Binder design against a thioesterase domain-containing protein

The target is a thioesterase domain-containing protein from unclassified Chloroflexota.

Target sequence: MPGDFPHRLEIEVRFGDTDAMGHANNSRFLTYCESARIAYWEEATGERFALVTHGAEESLILADIRVAFRSPVYFGECLMVETRVGRIGRTSFTLEHRLTAHESPLGHARLVATAEGVQVLYDYATERPRSIPDDVIARLAAFEGRSLRG

Starting minibinder: RDLIEALDILRERIEALADKLEPKFVEKMLELIEETKEMLEDGEDVSKEHFKRTAKNFAERIMPKHAKSFEEMVDRVLNGDYGDEEFEKLFR

Co-folded model of the target and the binder:
Amino acid sequence: MPGDFPHRLEIEVRFGDTDAMGHANNSRFLTYCESARIAYWEEATGERFALVTHGAEESLILADIRVAFRSPVYFGECLMVETRVGRIGRTSFTLEHRLTAHESPLGHARLVATAEGVQVLYDYATERPRSIPDDVIARLAAFEGRSLRG
Amino acid sequence: RDLIEALDILRERIEALADKLEPKFVEKMLELIEETKEMLEDGEDVSKEHFKRTAKNFAERIMPKHAKSFEEMVDRVLNGDYGDEEFEKLFR
């Protein structure tokens, strides 16, 4: 997954992330990516991540996510979750995540996982996808430092 | 015996040993204990074996010299054996 990532979030692996096997449960990586996409959205657009529980009329729904696991990670280790826009379409775009562990006494610096999630701008009132506004695309492009549509 | 009570005793023993242990180890173990207590208070099912494996793995990586002694102390406390007042001897 080469290339620059304009966004990073540090996440510490907590006890509640791990199971009896002693390392972070694979399902927790979805939570790490969720935290990262929320942080990415808010930083890149300047807008709060809209939640239905806060009365939002629209939000980014995660329609699909693929996670490739490369290495276990353990309680007390810190993950750097890097996030960038991949492809962008009319009502959806992908976020790519690269998760690396920091060098520490607990383990060497290493690639832990990669992920790609499809984000759909969704209108809760109509229960349908909505086109991504051109001004949002422009803000994402500025944050990424590149054109997203070509 | 109540796992929360055992965790409180373990916290006290770790605090008593703080000058003999790595500061980062103490910090993270106290966080582990507090997180476990919060999970239990929220009604989550937390196993003693999961806690012990996590603590042991962390100790082995951070303080290999003291890991065996630390695990023994944890085992005693989690099994309700609070009667060994000389637990500090494990860390010689």

All structures and binding changes here are computed predictions, not measurements.

Candidate 1. Glu35Leu + Thr54Val. In the starting design, our baseline, Glu35 in helix 2 forms a salt bridge with target Arg14 and hydrogen-bonds to the backbone of target Phe15 and Gly16. Thr54 in helix 3 lies against target Phe15 and Phe75. Predicted binding trails the baseline's by far. No reliable complex emerges, possibly because leucine cannot make glutamate's polar bonds.

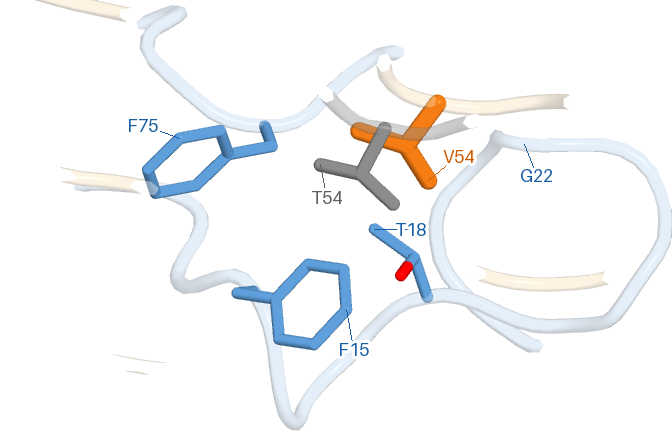
Thr54Val near target Phe15 and Phe75, with the old side chain gray, the new one orange and target residues blue. Each close-up shows one of several predicted models, with close polar atoms joined by dashes; the description keeps to bonds found in a majority of the models.

Candidate 2. Glu35Ile + His50Asn. Glu35 pairs with target Arg14, while His50 in helix 3 touches target Phe15 and Ala20 and hydrogen-bonds to target Thr18 and Asp19. Following these changes, the target is predicted to be bound far worse. The binder's placement becomes uncertain, and disturbing either polar site could explain it.

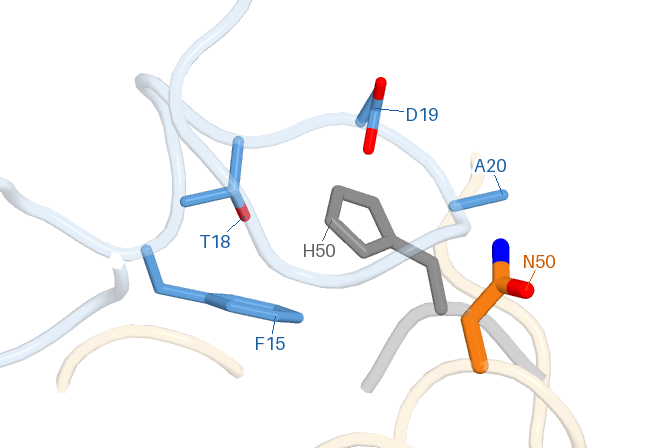
His50Asn near target Phe15, Thr18, Asp19 and Ala20.

Candidate 3. Arg53Tyr + Arg61Lys. In helix 3, Arg53 hydrogen-bonds to the backbone of target Ala20, and Arg61 rests on target Leu106. We expect binding on par with the baseline's. Tyr53 leans on target Gly22 instead, and Lys61 keeps the Leu106 contact, so neither arginine seems essential. Neither change is kept.

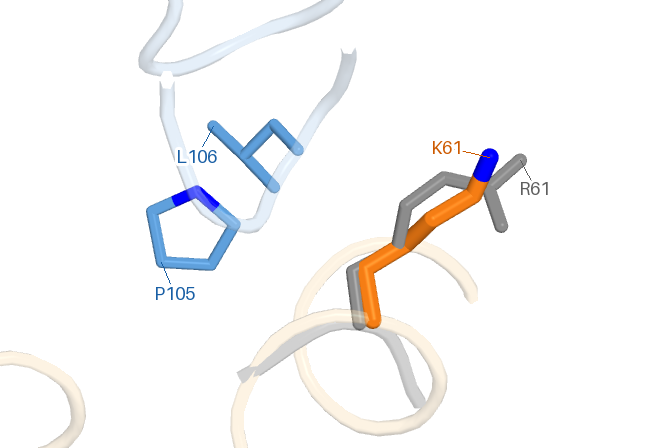
Arg61Lys near target Pro105 and Leu106.

Candidate 4. Thr54Leu + Phe58Ser. Thr54 meets target Phe15 and Phe75, and Phe58, a turn further along, covers target Phe75 and Leu106. Placed in the baseline, the pair shifts predicted binding very unfavorably. The model cannot settle on an arrangement. Leucine may crowd position 54, or serine may leave the hydrophobic patch uncovered.

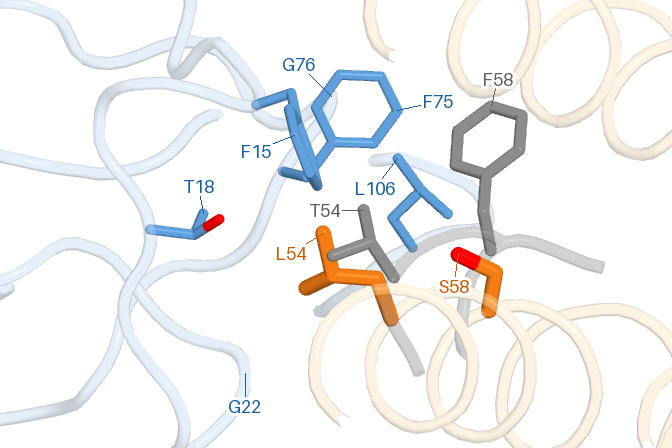
Thr54Leu + Phe58Ser near target Phe15, Phe75 and Leu106.

Candidate 5. Leu32Ile + Ile62Pro. Leu32 in helix 2 nestles against target Phe15 and Phe75, and Ile62 touches target Pro105 and Leu106. In predicted binding, the baseline has a large advantage. The variant finds no dependable fit. Proline may distort helix 3, or isoleucine's shape may suit the aromatic rings poorly.

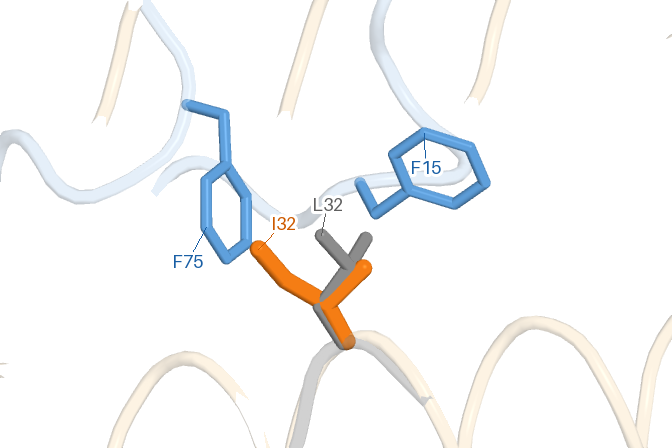
Leu32Ile near target Phe15 and Phe75.

Candidate 6. Thr54Val + Asn57Gln. Thr54 sits against the two target phenylalanines, and Asn57 in helix 3 only grazes target Tyr74. Predicted binding surpasses the baseline's, and this becomes the new baseline. Val54 keeps both contacts, and the longer Gln57 reaches target Gly22 and Tyr74, although binder Arg53 loses its hydrogen bond and binder Ile62 leaves target Pro105. Exchanging a hydroxyl for a methyl beside aromatic rings may help, as may the added reach. Valine's tolerance here points to Glu35Leu as the problem in candidate 1.

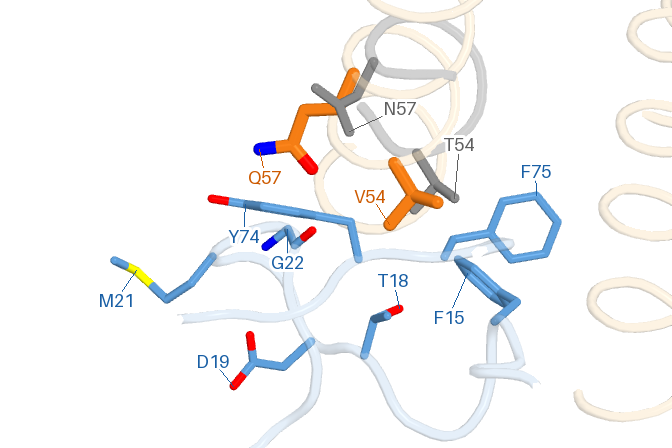
Thr54Val + Asn57Gln near target Phe15, Gly22, Tyr74 and Phe75.

Candidate 7. Leu32Phe + Ile62Leu. Leu32 contacts target Phe15 and Phe75, and Ile62 contacts target Leu106. The model has the target bound far worse than by the baseline. It offers no trustworthy geometry. As in candidate 5, position 32 may demand leucine's shape, but both candidates also alter position 62.

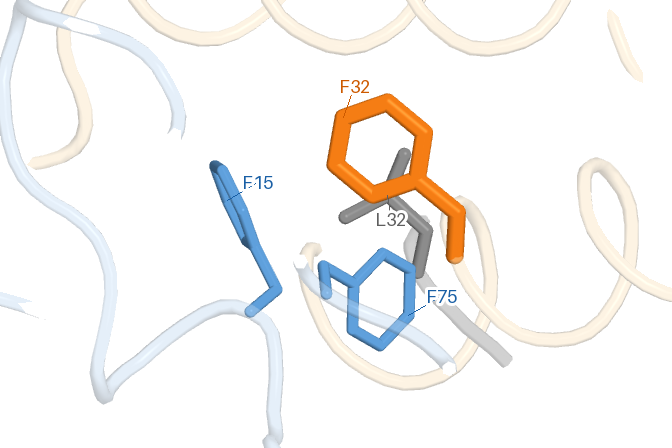
Leu32Phe near target Phe15 and Phe75.

Candidate 8. Arg53Phe + Phe58Leu. Arg53 now only brushes target Ala20, Met21 and Gly22, while Phe58 lies on target Phe75 and Leu106. Expected binding is level with the baseline's, which stays. Phe53 settles on target Met21 and Gly22, and Leu58 retains both partners, suggesting that position 58 needs no aromatic ring.

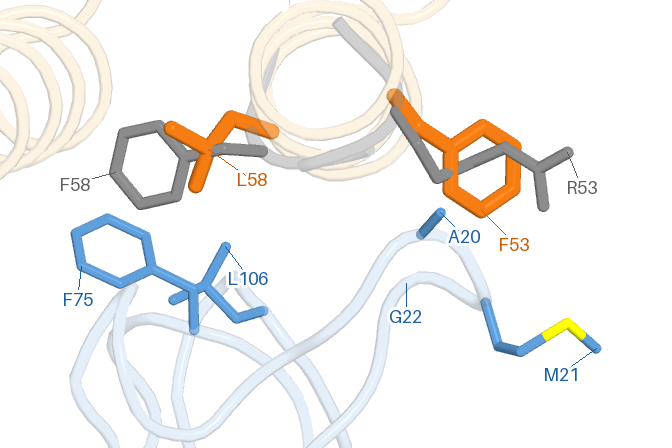
Arg53Phe + Phe58Leu near target Met21, Gly22, Phe75 and Leu106.

Candidate 9. Lys28Tyr + Val54Trp. Lys28 in helix 2 forms a salt bridge with target Glu12 and touches target Phe75. Val54 abuts target Phe15 and Phe75. Together the changes move predicted binding sharply downward. The complex is poorly defined. Tyrosine gives up the charge pair, and tryptophan probably overfills a site that accommodates threonine and valine.

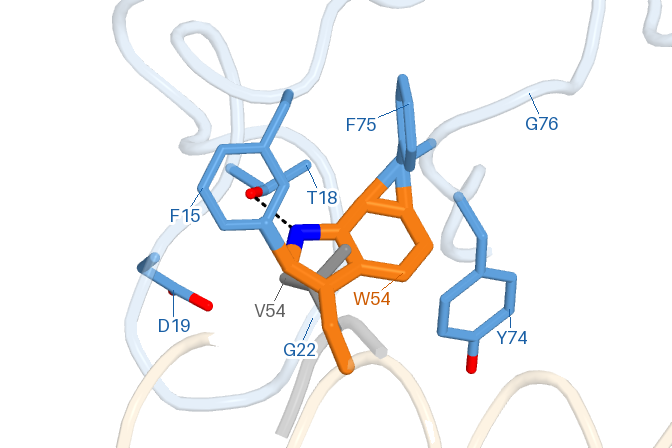
Val54Trp near target Phe15, Tyr74 and Phe75.

Candidate 10. Thr36Ala + Phe58Leu. Thr36 in helix 2 touches target Phe15, and Phe58 touches target Phe75 and Leu106. Against the baseline, the predicted binding advantage goes to the variant, which replaces it. Both positions keep their partners. Binder Phe51 gains target Phe15, binder Lys24 gains target Pro105, and binder Lys28 moves from target Phe75 to Gly76. Smaller side chains may let the helices seat closer, and alanine favors helix formation, but neither change is tested alone.

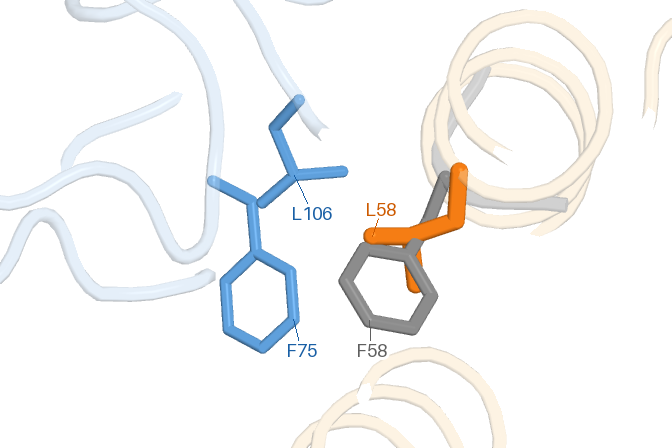
Phe58Leu near target Phe75 and Leu106.

Candidate 11. Met39Leu + Phe70Met. Met39 in helix 2 covers target Phe15 and Gly16, while Phe70 in helix 4 has no lasting target contact. Modelled binding resembles the baseline's, and the changes are dropped. Leu39 keeps only target Phe15, Met70 stays clear, and binder Glu35 loses its bond to target Gly16. That edge of the site appears forgiving.

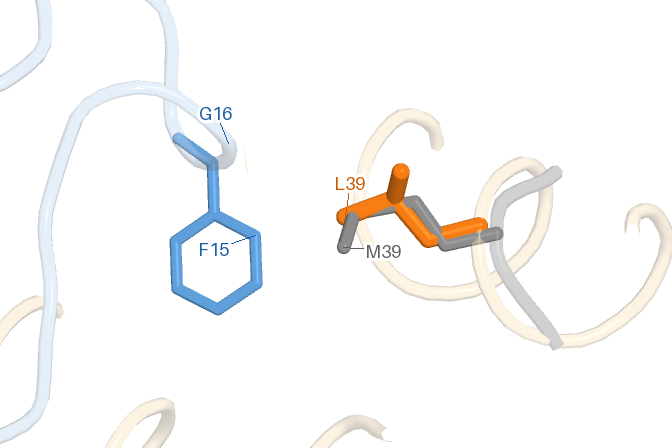
Met39Leu near target Phe15 and Gly16.

Candidate 12. Glu31Gln + Leu32Lys. Glu31 in helix 2 sits near the like charge of target Glu12, and Leu32 meets both target phenylalanines. With these changes, the target is expected to be bound much more weakly. No convincing complex forms. Burying lysine's charge against aromatic rings probably outweighs any relief of repulsion.

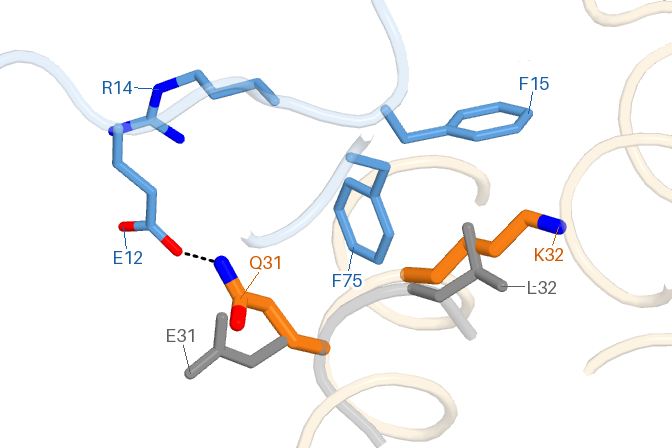
Glu31Gln + Leu32Lys near target Glu12, Arg14, Phe15 and Phe75.

Candidate 13. Glu31Arg + Glu35Ile. Glu31 neighbors target Glu12, and Glu35 bonds to target Arg14 and the adjoining backbone. We expect far weaker binding than the baseline's. The binder has no assured position. Arg31 could in principle pair with target Glu12, but it might repel target Arg14, and isoleucine again removes the bonds at position 35.

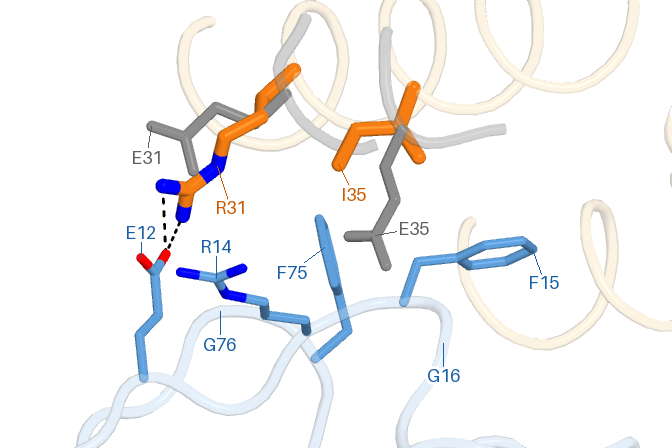
Glu31Arg + Glu35Ile near target Glu12, Arg14, Phe15 and Gly16.

Candidate 14. Ala16Gly + Glu86Gly. Neither binder residue, in helices 1 and 5 respectively, touches the target consistently. The pair leaves predicted binding about where it was and is not kept. Both glycines also stay off the interface, which probably explains the indifference.

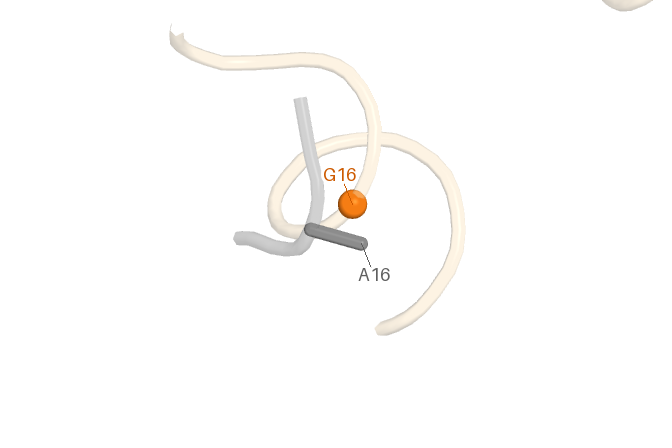
Ala16Gly, with no target residue close enough to draw.

Candidate 15. Glu35Ala + Arg53Tyr. Glu35 holds target Arg14 and the nearby backbone, while Arg53 skims target Ala20, Met21 and Gly22. The predicted comparison strongly favors the baseline. Ala35 touches only target Phe15, binder Ala36 loses that ring, and Tyr53 rests on target Met21 and Gly22. Since candidate 3 tolerates Tyr53, the missing carboxylate is the likelier cause.

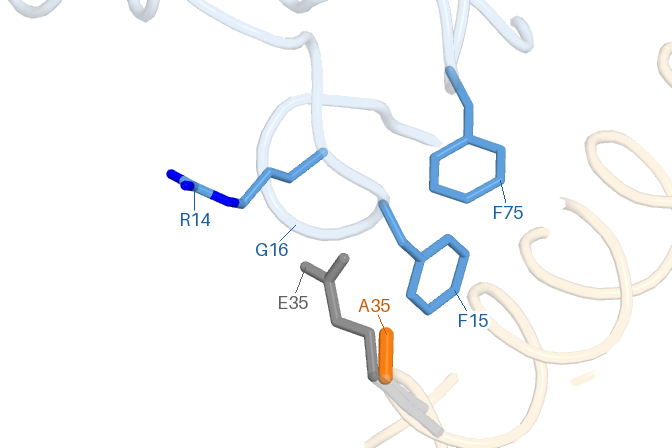
Glu35Ala near target Arg14, Phe15 and Gly16.

Candidate 16. Lys24Val + Arg53Pro. Lys24 in helix 2 touches target Pro105, and Arg53 has only glancing contacts around target Ala20. Computed binding exceeds the baseline's, so both changes carry forward. Val24 keeps target Pro105, and Pro53 sits on target Ala20, while binder His50 loses Ala20 and its hydrogen bond to target Asp19. Compact nonpolar residues may suit these nonpolar partners, though the contacts do not clearly explain the gain.

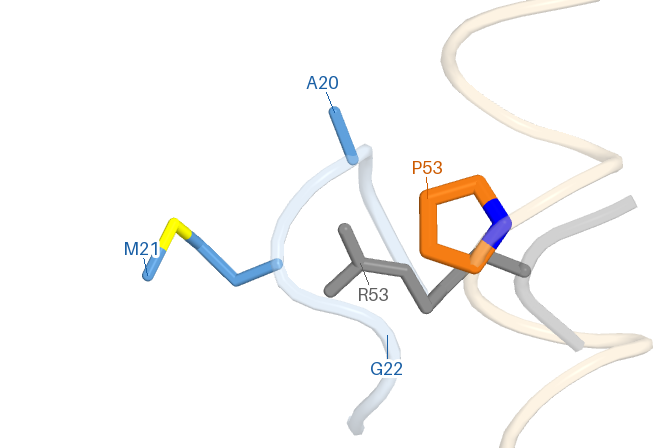
Arg53Pro near target Ala20, Met21 and Gly22.

Candidate 17. Glu35Met + Glu49Pro. Glu35 bonds to target Arg14 and the backbone beside it, and Glu49 in helix 3 just reaches target Ala20. The target is predicted to be bound far less well. Met35 keeps only target Phe15, and Pro49 makes no stable contact. Binder Glu31 loses a salt bridge to target Arg14, and binder His50 loses its hold on target Phe15 and the Thr18 backbone. The missing glutamate at 35 again seems responsible, though proline may also disturb His50.

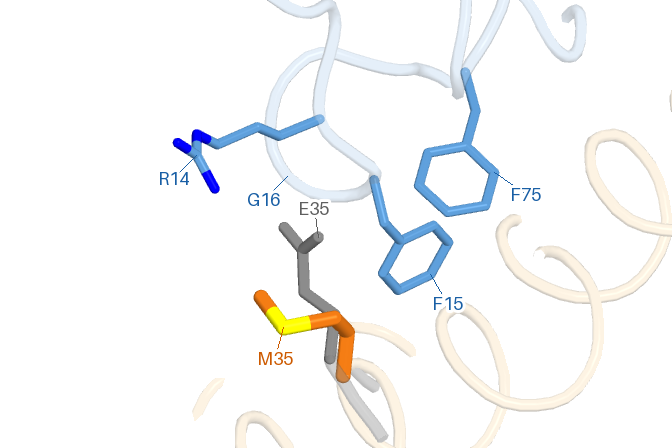
Glu35Met near target Arg14, Phe15 and Gly16.

The best design is candidate 16, carrying Lys24Val + Thr36Ala + Arg53Pro + Thr54Val + Asn57Gln + Phe58Leu. Its interface is confidently modelled, and its predicted binding is far better than the starting design's.

Final sequence: RDLIEALDILRERIEALADKLEPVFVEKMLELIEEAKEMLEDGEDVSKEHFKPVAKQLAERIMPKHAKSFEEMVDRVLNGDYGDEEFEKLFR

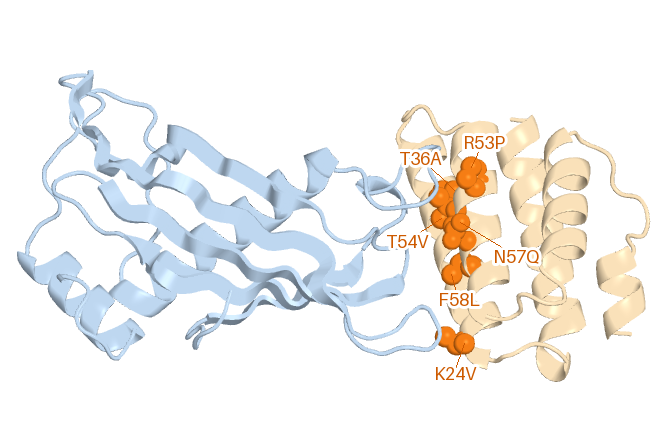
The final complex, with the target pale blue, the binder pale orange and side chains that differ from the start as orange spheres.

The predictions favor a close-fitting nonpolar surface around target Phe15 and Phe75. Binder Leu32 and Val54 meet both rings, Ala36, Met39, Val46 and Phe51 surround the first, and Leu58 covers the second. Beside this patch, they favor glutamate at binder position 35, pairing with target Arg14 and the adjacent backbone. Every candidate replacing it fares far worse.

Further out, the favored binder keeps Lys28 for target Glu12, His50 for target Thr18, and Gln57 for target Gly22 and Tyr74. Binder Val24, Arg61 and Ile62 cover target Pro105 and Leu106. Position 53 accepts varied side chains, with proline in the best design.

The predictions argue against losing the carboxylate at binder position 35, replacing leucine at 32, adding bulk at 54, or putting a small polar residue at 58. Because changes come in pairs, each of these preferences remains an inference.